# Redesigning a Strand-Pairing Minibinder Against Ketopantoate Hydroxymethyltransferase

The target is ketopantoate hydroxymethyltransferase from Paenibacillus, or possibly one domain of it.

Target sequence: MITSAFKNELAEYTAGRITKVSLNSGAYVITAFTVKQVDNGTVTLNYLIPLGAVATVNRVEVKSSTVTISDHPVSIPIATDTLIVQVISVEE

Starting binder sequence: MARLRVWKWVFVIEGFRRDPEARRAFIRIVAELAREAARDPDERRRFRQRLRRRLRSSRGLGAALARGRVRIVEEDDDLDVAREAQ

Here is the predicted structure of the unmutated complex.
Amino acid sequence: MITSAFKNELAEYTAGRITKVSLNSGAYVITAFTVKQVDNGTVTLNYLIPLGAVATVNRVEVKSSTVTISDHPVSIPIATDTLIVQVISVEE
Amino acid sequence: MARLRVWKWVFVIEGFRRDPEARRAFIRIVAELAREAARDPDERRRFRQRLRRRLRSSRGLGAALARGRVRIVEEDDDLDVAREAQ
Repeated sequence: MITSAFKNELAEYTAGRITKVSLNSGAYVITAFTVKQVDNGTVTLNYLIPLGAVATVNRVEVKSSTVTISDHPVSIPIATDTLIVQVISVEE
Repeated sequence: MARLRVWKWVFVIEGFRRDPEARRAFIRIVAELAREAARDPDERRRFRQRLRRRLRSSRGLGAALARGRVRIVEEDDDLDVAREAQ
């Protein structure tokens, strides 16, 4: 069983690797996060998608400089400024 | 092997475009509750209830929620994959 301490070290590493969020395969890229923090083996990312960035978010990629860390299809219409709160946890 | 599980909440913040103080307060409250929800599955289940309660105690934020200016949309796709039996 992976200890809580080591899960937190993996989360710290993961958070340190995250440099951007790419929406719709690069149509809009977020490099400034309102929150990027680690607590209890979990990375929390908060970021704002301004009105006009994309009409609908259909793909969210969390990326480092070299790899894609998370890649998800979504369907999020952007009719006004929108806050995304995204949580990434280390699990067994 | 360890694996990464991802879940997210999506918030429509229409009513705060011209009120940066309220926007900051909302983001702070969401961040606090999201951290608790990430730590504890029971708190995750109560997230929307707790958020609404916190927003109601704030005059500006409670009014925005009541009029639909703040909408909470939850995406749960990765949690279902991580749990298998959903």

Every structure and every binding effect described here is computed; none has been measured.

## Ala2Leu, Ile13Val and Ala31Ser

This variant changes three binder residues. Ala2, in the loop before the first strand, only grazes the target's Ile2, Val90 and Glu91. Ile13, near the end of that strand, pairs backbone to backbone with target Asp81 and rests on Leu83. Ala31, in the first helix, lies lightly against Val35 and Asn46.

The triple variant's engagement with the target likely intensifies, and it becomes the working design. Leu2 now packs against target Ile2, Val13 keeps its backbone pairing while touching Asp81, and Ser31 hydrogen-bonds to Asn46. A larger nonpolar side chain beside Ile2 and a polar one beside Asn46 both plausibly help, but the three swaps came together and their shares cannot be separated.

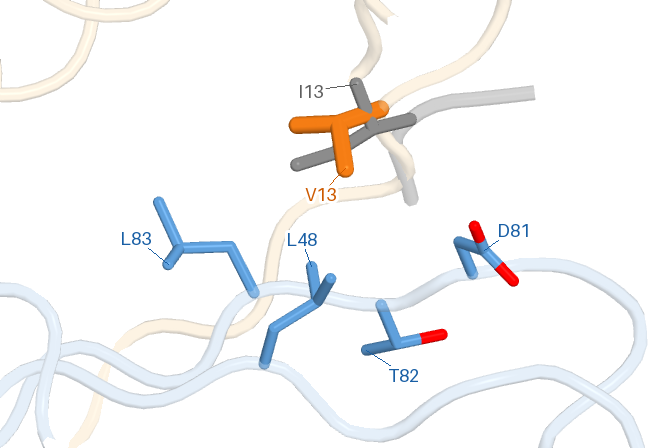
Close-up of Ile13Val, with the old side chain in gray, the new one in orange, and target residues Leu48, Asp81, Thr82 and Leu83 in blue. Throughout, dashed lines are the polar contacts of just the one model drawn; the text counts only contacts that most of the models share.

## Arg3Gln and Arg35Ala

Two arginines are replaced. Arg3, on the first strand, pairs through its backbone with target Glu91, and its side chain forms a salt bridge with the same residue. Arg35, on the first helix, lies against Thr44.

When Arg3Gln and Arg35Ala were modeled together, the complex with the target was essentially unaffected, so the working design stays as it was. Gln3 keeps the backbone pairing and still rests on Glu91, but it has no charge with which to form the salt bridge. Ala35 makes only slight contact with Thr42, Thr44 and Val87. The retained backbone pairing may be what matters most at position 3.

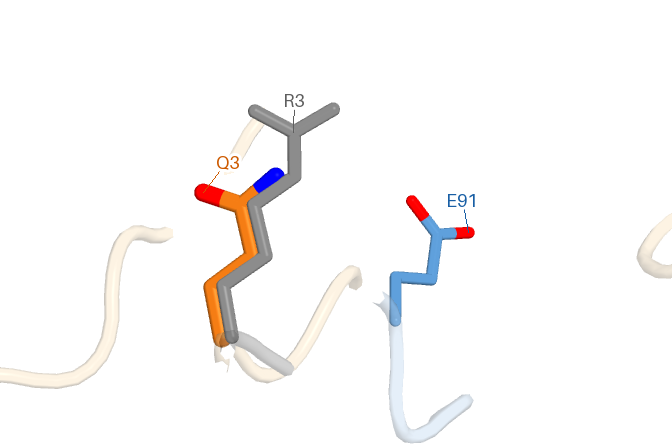
Close-up of Arg3Gln, with target residue Glu91.

## Val6Thr and Lys8Thr

Both swaps fall on the first strand. Val6 packs against the target's His72 and Ile88, while Lys8 lies along Val74 and Gln86.

Predicted affinity after Val6Thr and Lys8Thr stands far above that of the running best, and both threonines enter the working design. Thr6 now touches His72 and Gln86, and Thr8 both packs against Gln86 and hydrogen-bonds to it. Small, polar, uncharged side chains probably suit this polar patch better than a valine and a lysine do, although the pair does not show which swap contributes more.

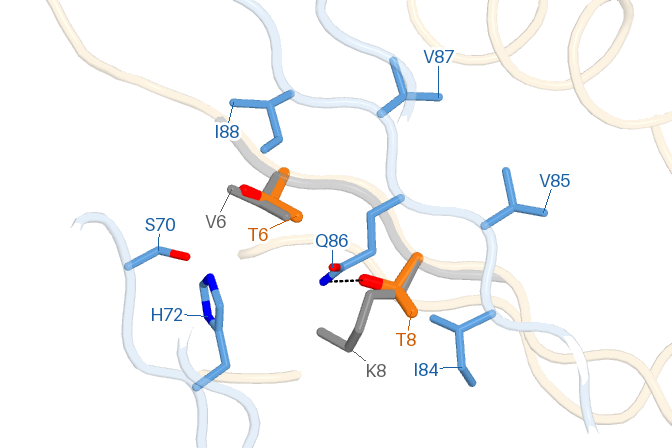
Close-up of Val6Thr and Lys8Thr, with target residues Ser70, His72, Ile84, Val85, Gln86, Val87 and Ile88.

## Trp7Val, Arg17Ser and Val30Ala

Trp7, in the middle of the first strand, pairs through its backbone with target Val87. Arg17, in the loop after the strand, forms a salt bridge with Asp81. Val30, on the first helix, makes light contact with Leu83 and Val85.

With these three swaps, the association of this binder with the target seems to deteriorate, and the working design is kept. Val7 preserves the backbone pairing, but Ser17 and Ala30 have no steady contact with the target. Serine carries no charge to answer Asp81, so the lost salt bridge is a reasonable suspect, though this variant alone cannot isolate it.

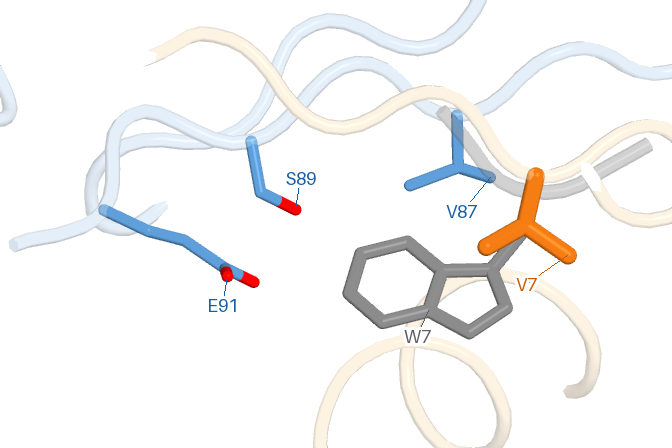
Close-up of Trp7Val, with target residues Val87, Ser89 and Glu91.

## Ile27Leu and Val81Pro

Ile27, on the first helix, packs against target Thr34. Val81, on the binder's last helix, rests on His72 and Pro73.

In this binder, Ile27Leu with Val81Pro is predicted to reduce binding, so neither swap is carried forward. Leu27 actually reaches more of the target, touching Thr34, Asn46 and Leu83, whereas Pro81 touches nothing steadily. Proline fits poorly within most helices, which makes Val81Pro the likelier source of the loss, but the two swaps were not tested apart.

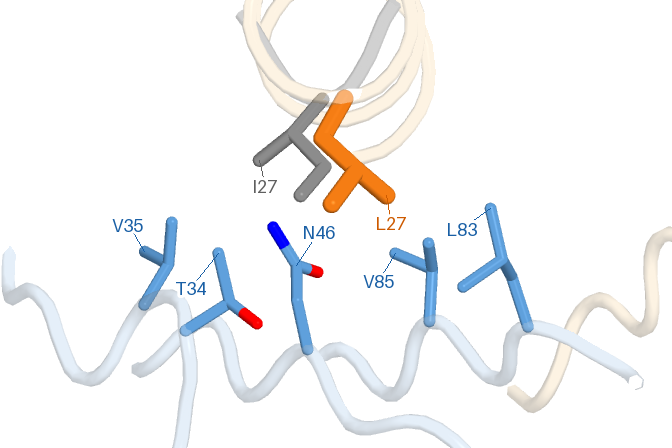
Close-up of Ile27Leu, with target residues Thr34, Val35, Asn46, Leu83 and Val85.

## Phe16Leu and Arg23His

Phe16, in the loop after the first strand, has no steady contact with the target. Arg23, on the first helix, only brushes Thr34.

The double variant's engagement with the target likely intensifies, and it becomes the working design. Yet neither Leu16 nor His23 holds a steady contact. Elsewhere, binder Arg17 now packs against target Leu48, while the salt bridge between binder Arg5 and target Glu91 disappears. These contacts do not clearly explain the gain; an effect within the binder itself is possible.

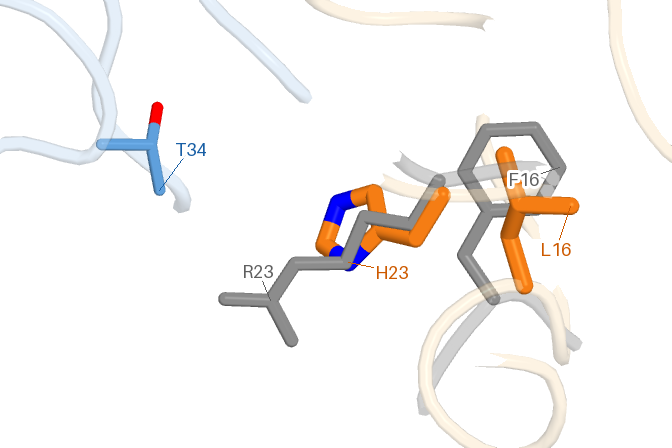
Close-up of Arg23His and Phe16Leu, with target residue Thr34.

## Trp7Val and Val30Ala

Trp7 now packs its side chain against target Val87 as well as pairing with it through the backbone. Val30 lies loosely near Asn46, Leu83 and Val85.

When Trp7Val and Val30Ala were modeled, the complex was predicted to be essentially unaffected, and the working design does not change. Val7 keeps the backbone pairing without the steady side-chain packing, and Ala30 still grazes Val85. Binder Ile27 gains contact with Asn46 and Leu83, which may compensate for the smaller side chains.

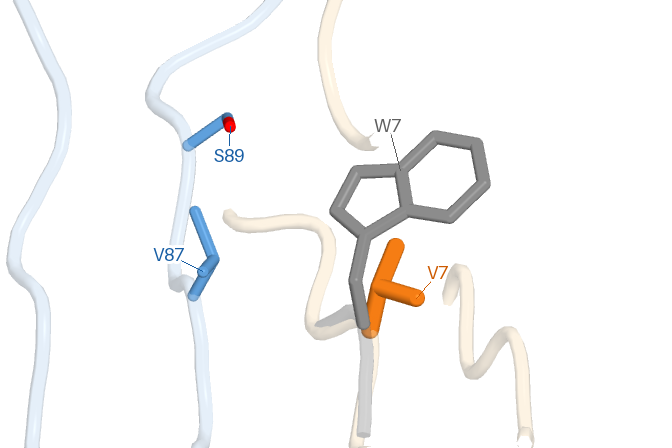
Close-up of Trp7Val, with target residues Val87 and Ser89.

## Trp7Val, Trp9Phe and Arg83Lys

Trp7 and Trp9 sit on the first strand, each pairing through its backbone, with target Val87 and Val85 respectively, and each packing against Val87. Arg83, on the last helix, has no steady target contact.

Predicted affinity after the three swaps stands about level with that of the running best, which remains in place. Val7 and Phe9 keep both backbone pairings but lose their steady packing against Val87, and Lys83 remains free of the target. The shared strand pairing may tolerate smaller nonpolar side chains here.

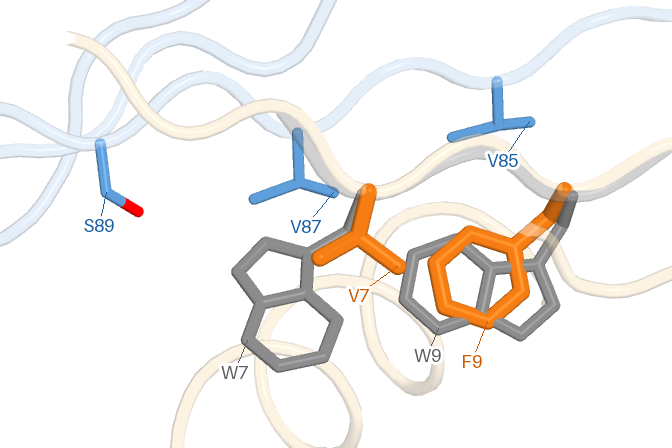
Close-up of Trp9Phe and Trp7Val, with target residues Val85, Val87 and Ser89.

## Trp7Val, Glu84Val and Ala85Phe

Trp7 pairs with and packs against target Val87. Glu84 and Ala85, near the binder's end on its last helix, have no steady contact with the target.

With this combination, the binder's association with the target seems to deteriorate greatly, and the working design stands. Val7 retains its backbone pairing, while Val84 and Phe85 still touch nothing steadily. The contacts do not account for so large a drop. Two more exposed nonpolar side chains might disturb the binder itself, but that remains a guess.

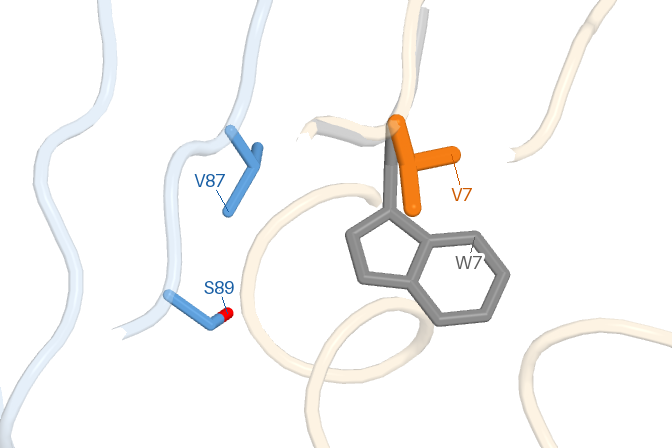
Close-up of Trp7Val, with target residues Val87 and Ser89.

## Glu14Met and Val30Leu

Glu14, in the loop just after the first strand, packs against target Thr80. Val30, on the first helix, sits loosely near Asn46, Leu83 and Val85.

In this binder, Glu14Met with Val30Leu is predicted to reduce binding severely, so the working design is retained. The model no longer places the binder reliably on the target, leaving no new contacts to interpret. Methionine removes a negative charge and leucine adds bulk, but nothing here shows which swap is responsible.

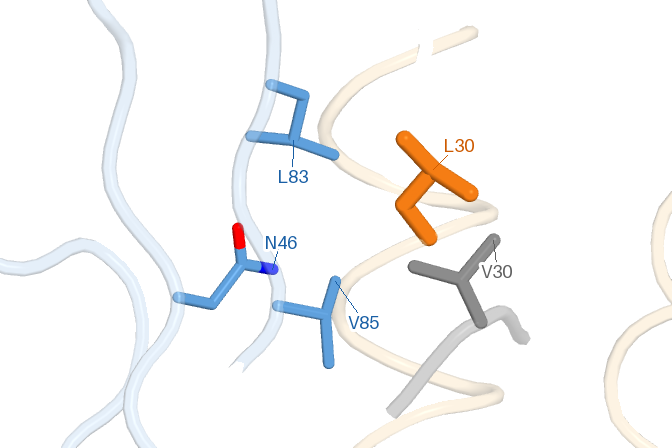
Close-up of Val30Leu, with target residues Asn46, Leu83 and Val85.

## Phe11Leu and Ile27Ala

Phe11, on the first strand, pairs through its backbone with target Leu83 and packs against Val85. Ile27, on the first helix, packs against Thr34.

The double variant's engagement with the target likely fades, and the working design is unchanged. Leu11 keeps the backbone pairing but loses steady contact with Val85. Ala27 still touches Thr34, and its backbone hydrogen-bonds to Asn46. Less nonpolar surface at both positions may explain the loss.

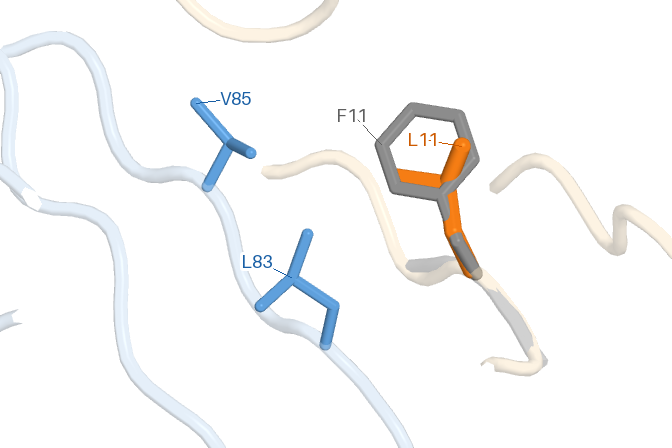
Close-up of Phe11Leu, with target residues Leu83 and Val85.

## Phe11Met and Ala38Arg

Phe11 pairs with target Leu83 and packs against Val85. Ala38, farther along the first helix, rests on Val87.

When Phe11Met and Ala38Arg were modeled, the complex with the target was strongly destabilized, and neither swap is kept. Met11 preserves both of phenylalanine's contacts, while Arg38 leaves Val87 for Thr42. Elsewhere, Thr6 loses Gln86, and Val13 loses Asp81 and Thr82. A large charged side chain may fit badly where alanine met a nonpolar valine, though methionine's part remains unresolved.

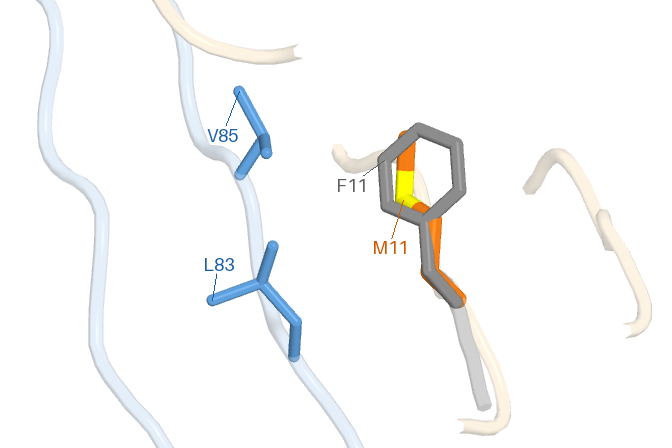
Close-up of Phe11Met, with target residues Leu83 and Val85.

## Ser31Ile and Leu79Val

Ser31, on the first helix, hydrogen-bonds to target Asn46. Leu79, in the loop before the last helix, has no steady target contact.

Predicted affinity after Ser31Ile and Leu79Val stands about level with that of the running best, which is kept. Ile31 gives up the hydrogen bond and packs against Val35 and Thr44 instead; Val79 remains without contact. Nonpolar packing may roughly offset the lost polar interaction.

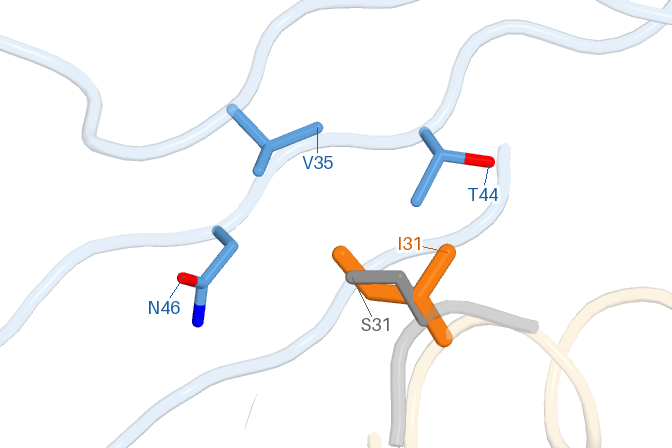
Close-up of Ser31Ile, with target residues Val35, Thr44 and Asn46.

## Leu2Ala and Val13Pro

Leu2 packs against the target's Ile2 and Glu92. Val13 pairs through its backbone with Asp81 and packs against Asp81, Thr82 and Leu83.

With Leu2Ala and Val13Pro, the association of this binder with the target seems to deteriorate sharply, so the working design stays. Ala2 touches the target only faintly, and Pro13 keeps Leu83 but loses the backbone pairing. Proline lacks the backbone N–H of other residues, a likely handicap in a pairing strand, though the loss of leucine may also contribute.

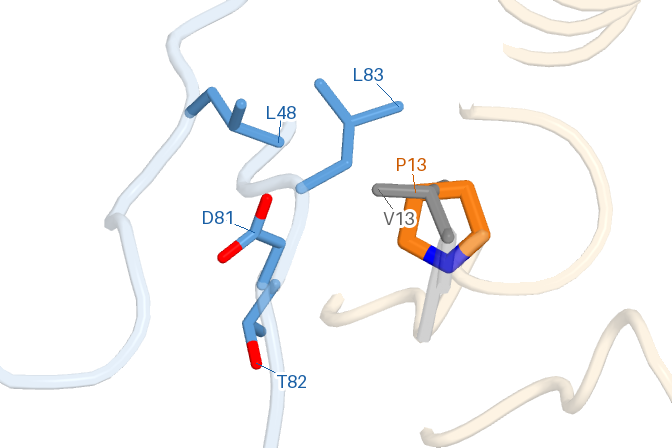
Close-up of Val13Pro, with target residues Leu48, Asp81, Thr82 and Leu83.

## Phe11Tyr and Leu79Glu

Phe11 pairs with target Leu83 and packs against Val85. Leu79, in the loop before the last helix, has no steady contact.

In this binder, Phe11Tyr with Leu79Glu is predicted to reduce binding greatly, and neither is carried forward. Tyr11 retains both contacts and Glu79 gains none, but the binder shifts on the target, and Val13 loses Asp81 and Thr82. Tyrosine's added polar group or the new negative charge at position 79 could be at fault; the contacts do not decide between them.

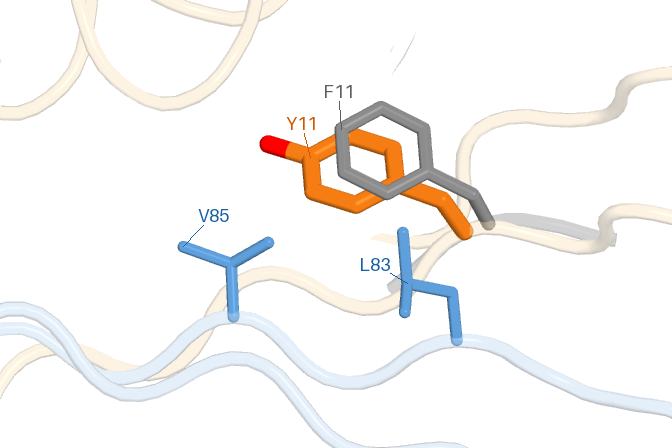
Close-up of Phe11Tyr, with target residues Leu83 and Val85.

## Arg17Ile and Asp80Trp

Arg17, in the loop after the first strand, packs against target Leu48 and forms a salt bridge with Asp81. Asp80, in the loop before the last helix, touches nothing steadily.

The double variant's engagement with the target likely fades, leaving the working design in place. Ile17 still packs against Leu48 and Asp81, but it cannot form the salt bridge; Trp80 makes no steady contact. Losing the positive charge beside Asp81 is a plausible reason, with some doubt left by the tryptophan.

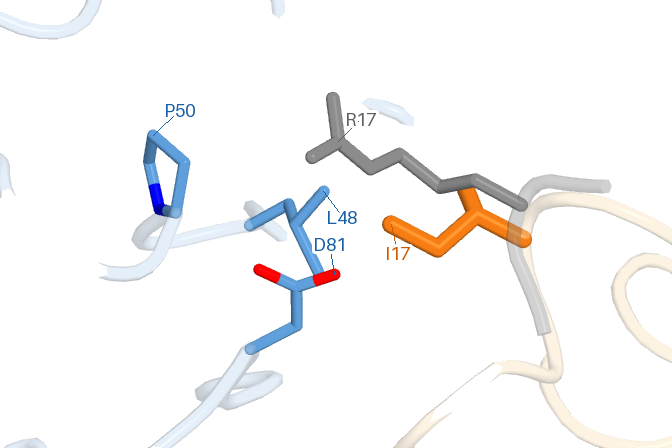
Close-up of Arg17Ile, with target residues Leu48, Pro50 and Asp81.

## Leu2Trp and Val13Asn

Leu2 packs against the target's Ile2 and Glu92, and Val13 both pairs with Asp81 and packs against Asp81, Thr82 and Leu83.

When Leu2Trp and Val13Asn were modeled, the complex with the target was strongly destabilized, and the working design is retained. Trp2 reaches Ile2, Leu10 and Val90, so contact is not lacking there. Asn13 keeps the backbone pairing but loses its side-chain packing. A polar side chain may be a poor substitute for valine beside Leu83, although Trp2 could also contribute.

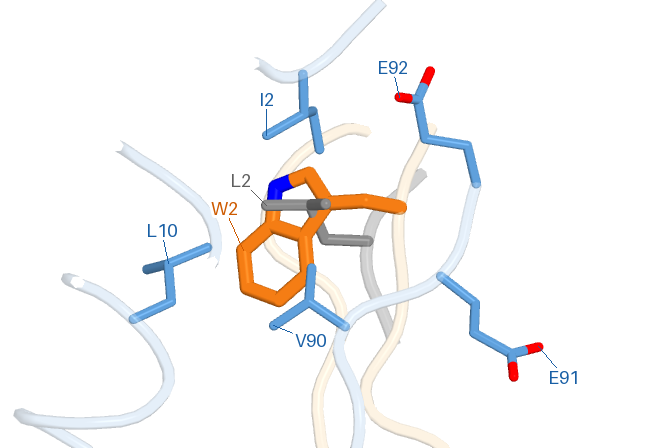
Close-up of Leu2Trp, with target residues Ile2, Leu10, Val90, Glu91 and Glu92.

## Trp7Val and Arg17Lys

Trp7 pairs with and packs against target Val87. Arg17 packs against Leu48 and forms a salt bridge with Asp81.

Predicted affinity after Trp7Val and Arg17Lys stands about level with that of the running best, so the working design is final as it was. Val7 keeps its backbone pairing, and Lys17 keeps the salt bridge while losing Leu48. The preserved positive charge probably helps this variant hold its ground.

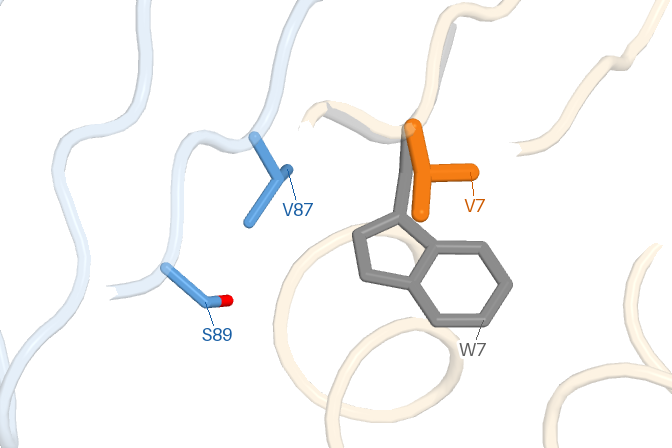
Close-up of Trp7Val, with target residues Val87 and Ser89.

## The final design

The overall best is the design completed by Phe16Leu and Arg23His. It also carries Ala2Leu, Ile13Val, Ala31Ser, Val6Thr and Lys8Thr, and is predicted to bind far better than the starting design.

Final binder sequence: MLRLRTWTWVFVVEGLRRDPEAHRAFIRIVSELAREAARDPDERRRFRQRLRRRLRSSRGLGAALARGRVRIVEEDDDLDVAREAQ

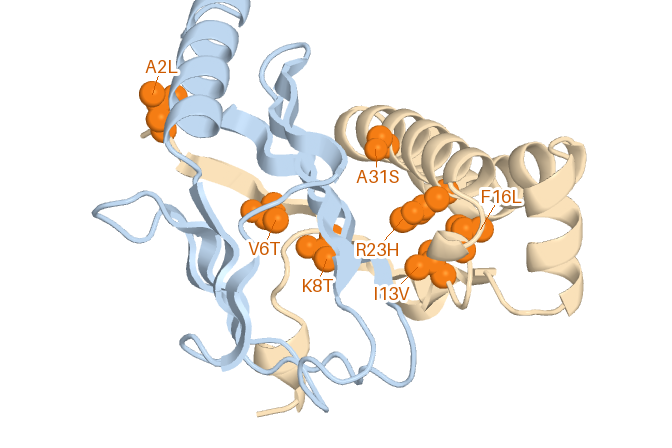
The whole final complex, with the target in pale blue, the binder in pale orange, and the side chains that differ from the start shown as orange spheres.

## What this target wants from a binder

The predictions favor a binder whose first strand pairs backbone to backbone with the target strand running from Asp81 to Glu91. Binder positions 3, 5, 7, 9, 11 and 13 carry that pairing. At position 7, valine is tolerated in place of tryptophan in several combinations, so the pairing appears to matter more than a large side chain there. Position 11 looks less forgiving: leucine, methionine and tyrosine all appear in weaker variants, always with a second swap, so keeping phenylalanine is the cautious choice.

At positions 6 and 8, the predictions favor small polar threonines facing His72 and Gln86. Position 13 favors valine; proline and asparagine both accompany large losses, though position 2 changed each time. Leucine at position 2 is therefore a sensible choice rather than a proven need.

Position 17 favors a positive charge facing Asp81. Lysine holds level where serine and isoleucine accompany losses, although other swaps were present. By contrast, the salt bridge from Arg5 to Glu91 comes and goes without tracking the predicted outcome, so it is a poor guide to success.

On the first helix, position 31 accepts either serine near Asn46 or isoleucine near Val35 and Thr44. Alanine at position 38 is the safer choice over arginine. Finally, the predictions favor caution on the last helix, even away from the interface: proline at 81, and valine and phenylalanine at 84 and 85, all appear in weaker variants.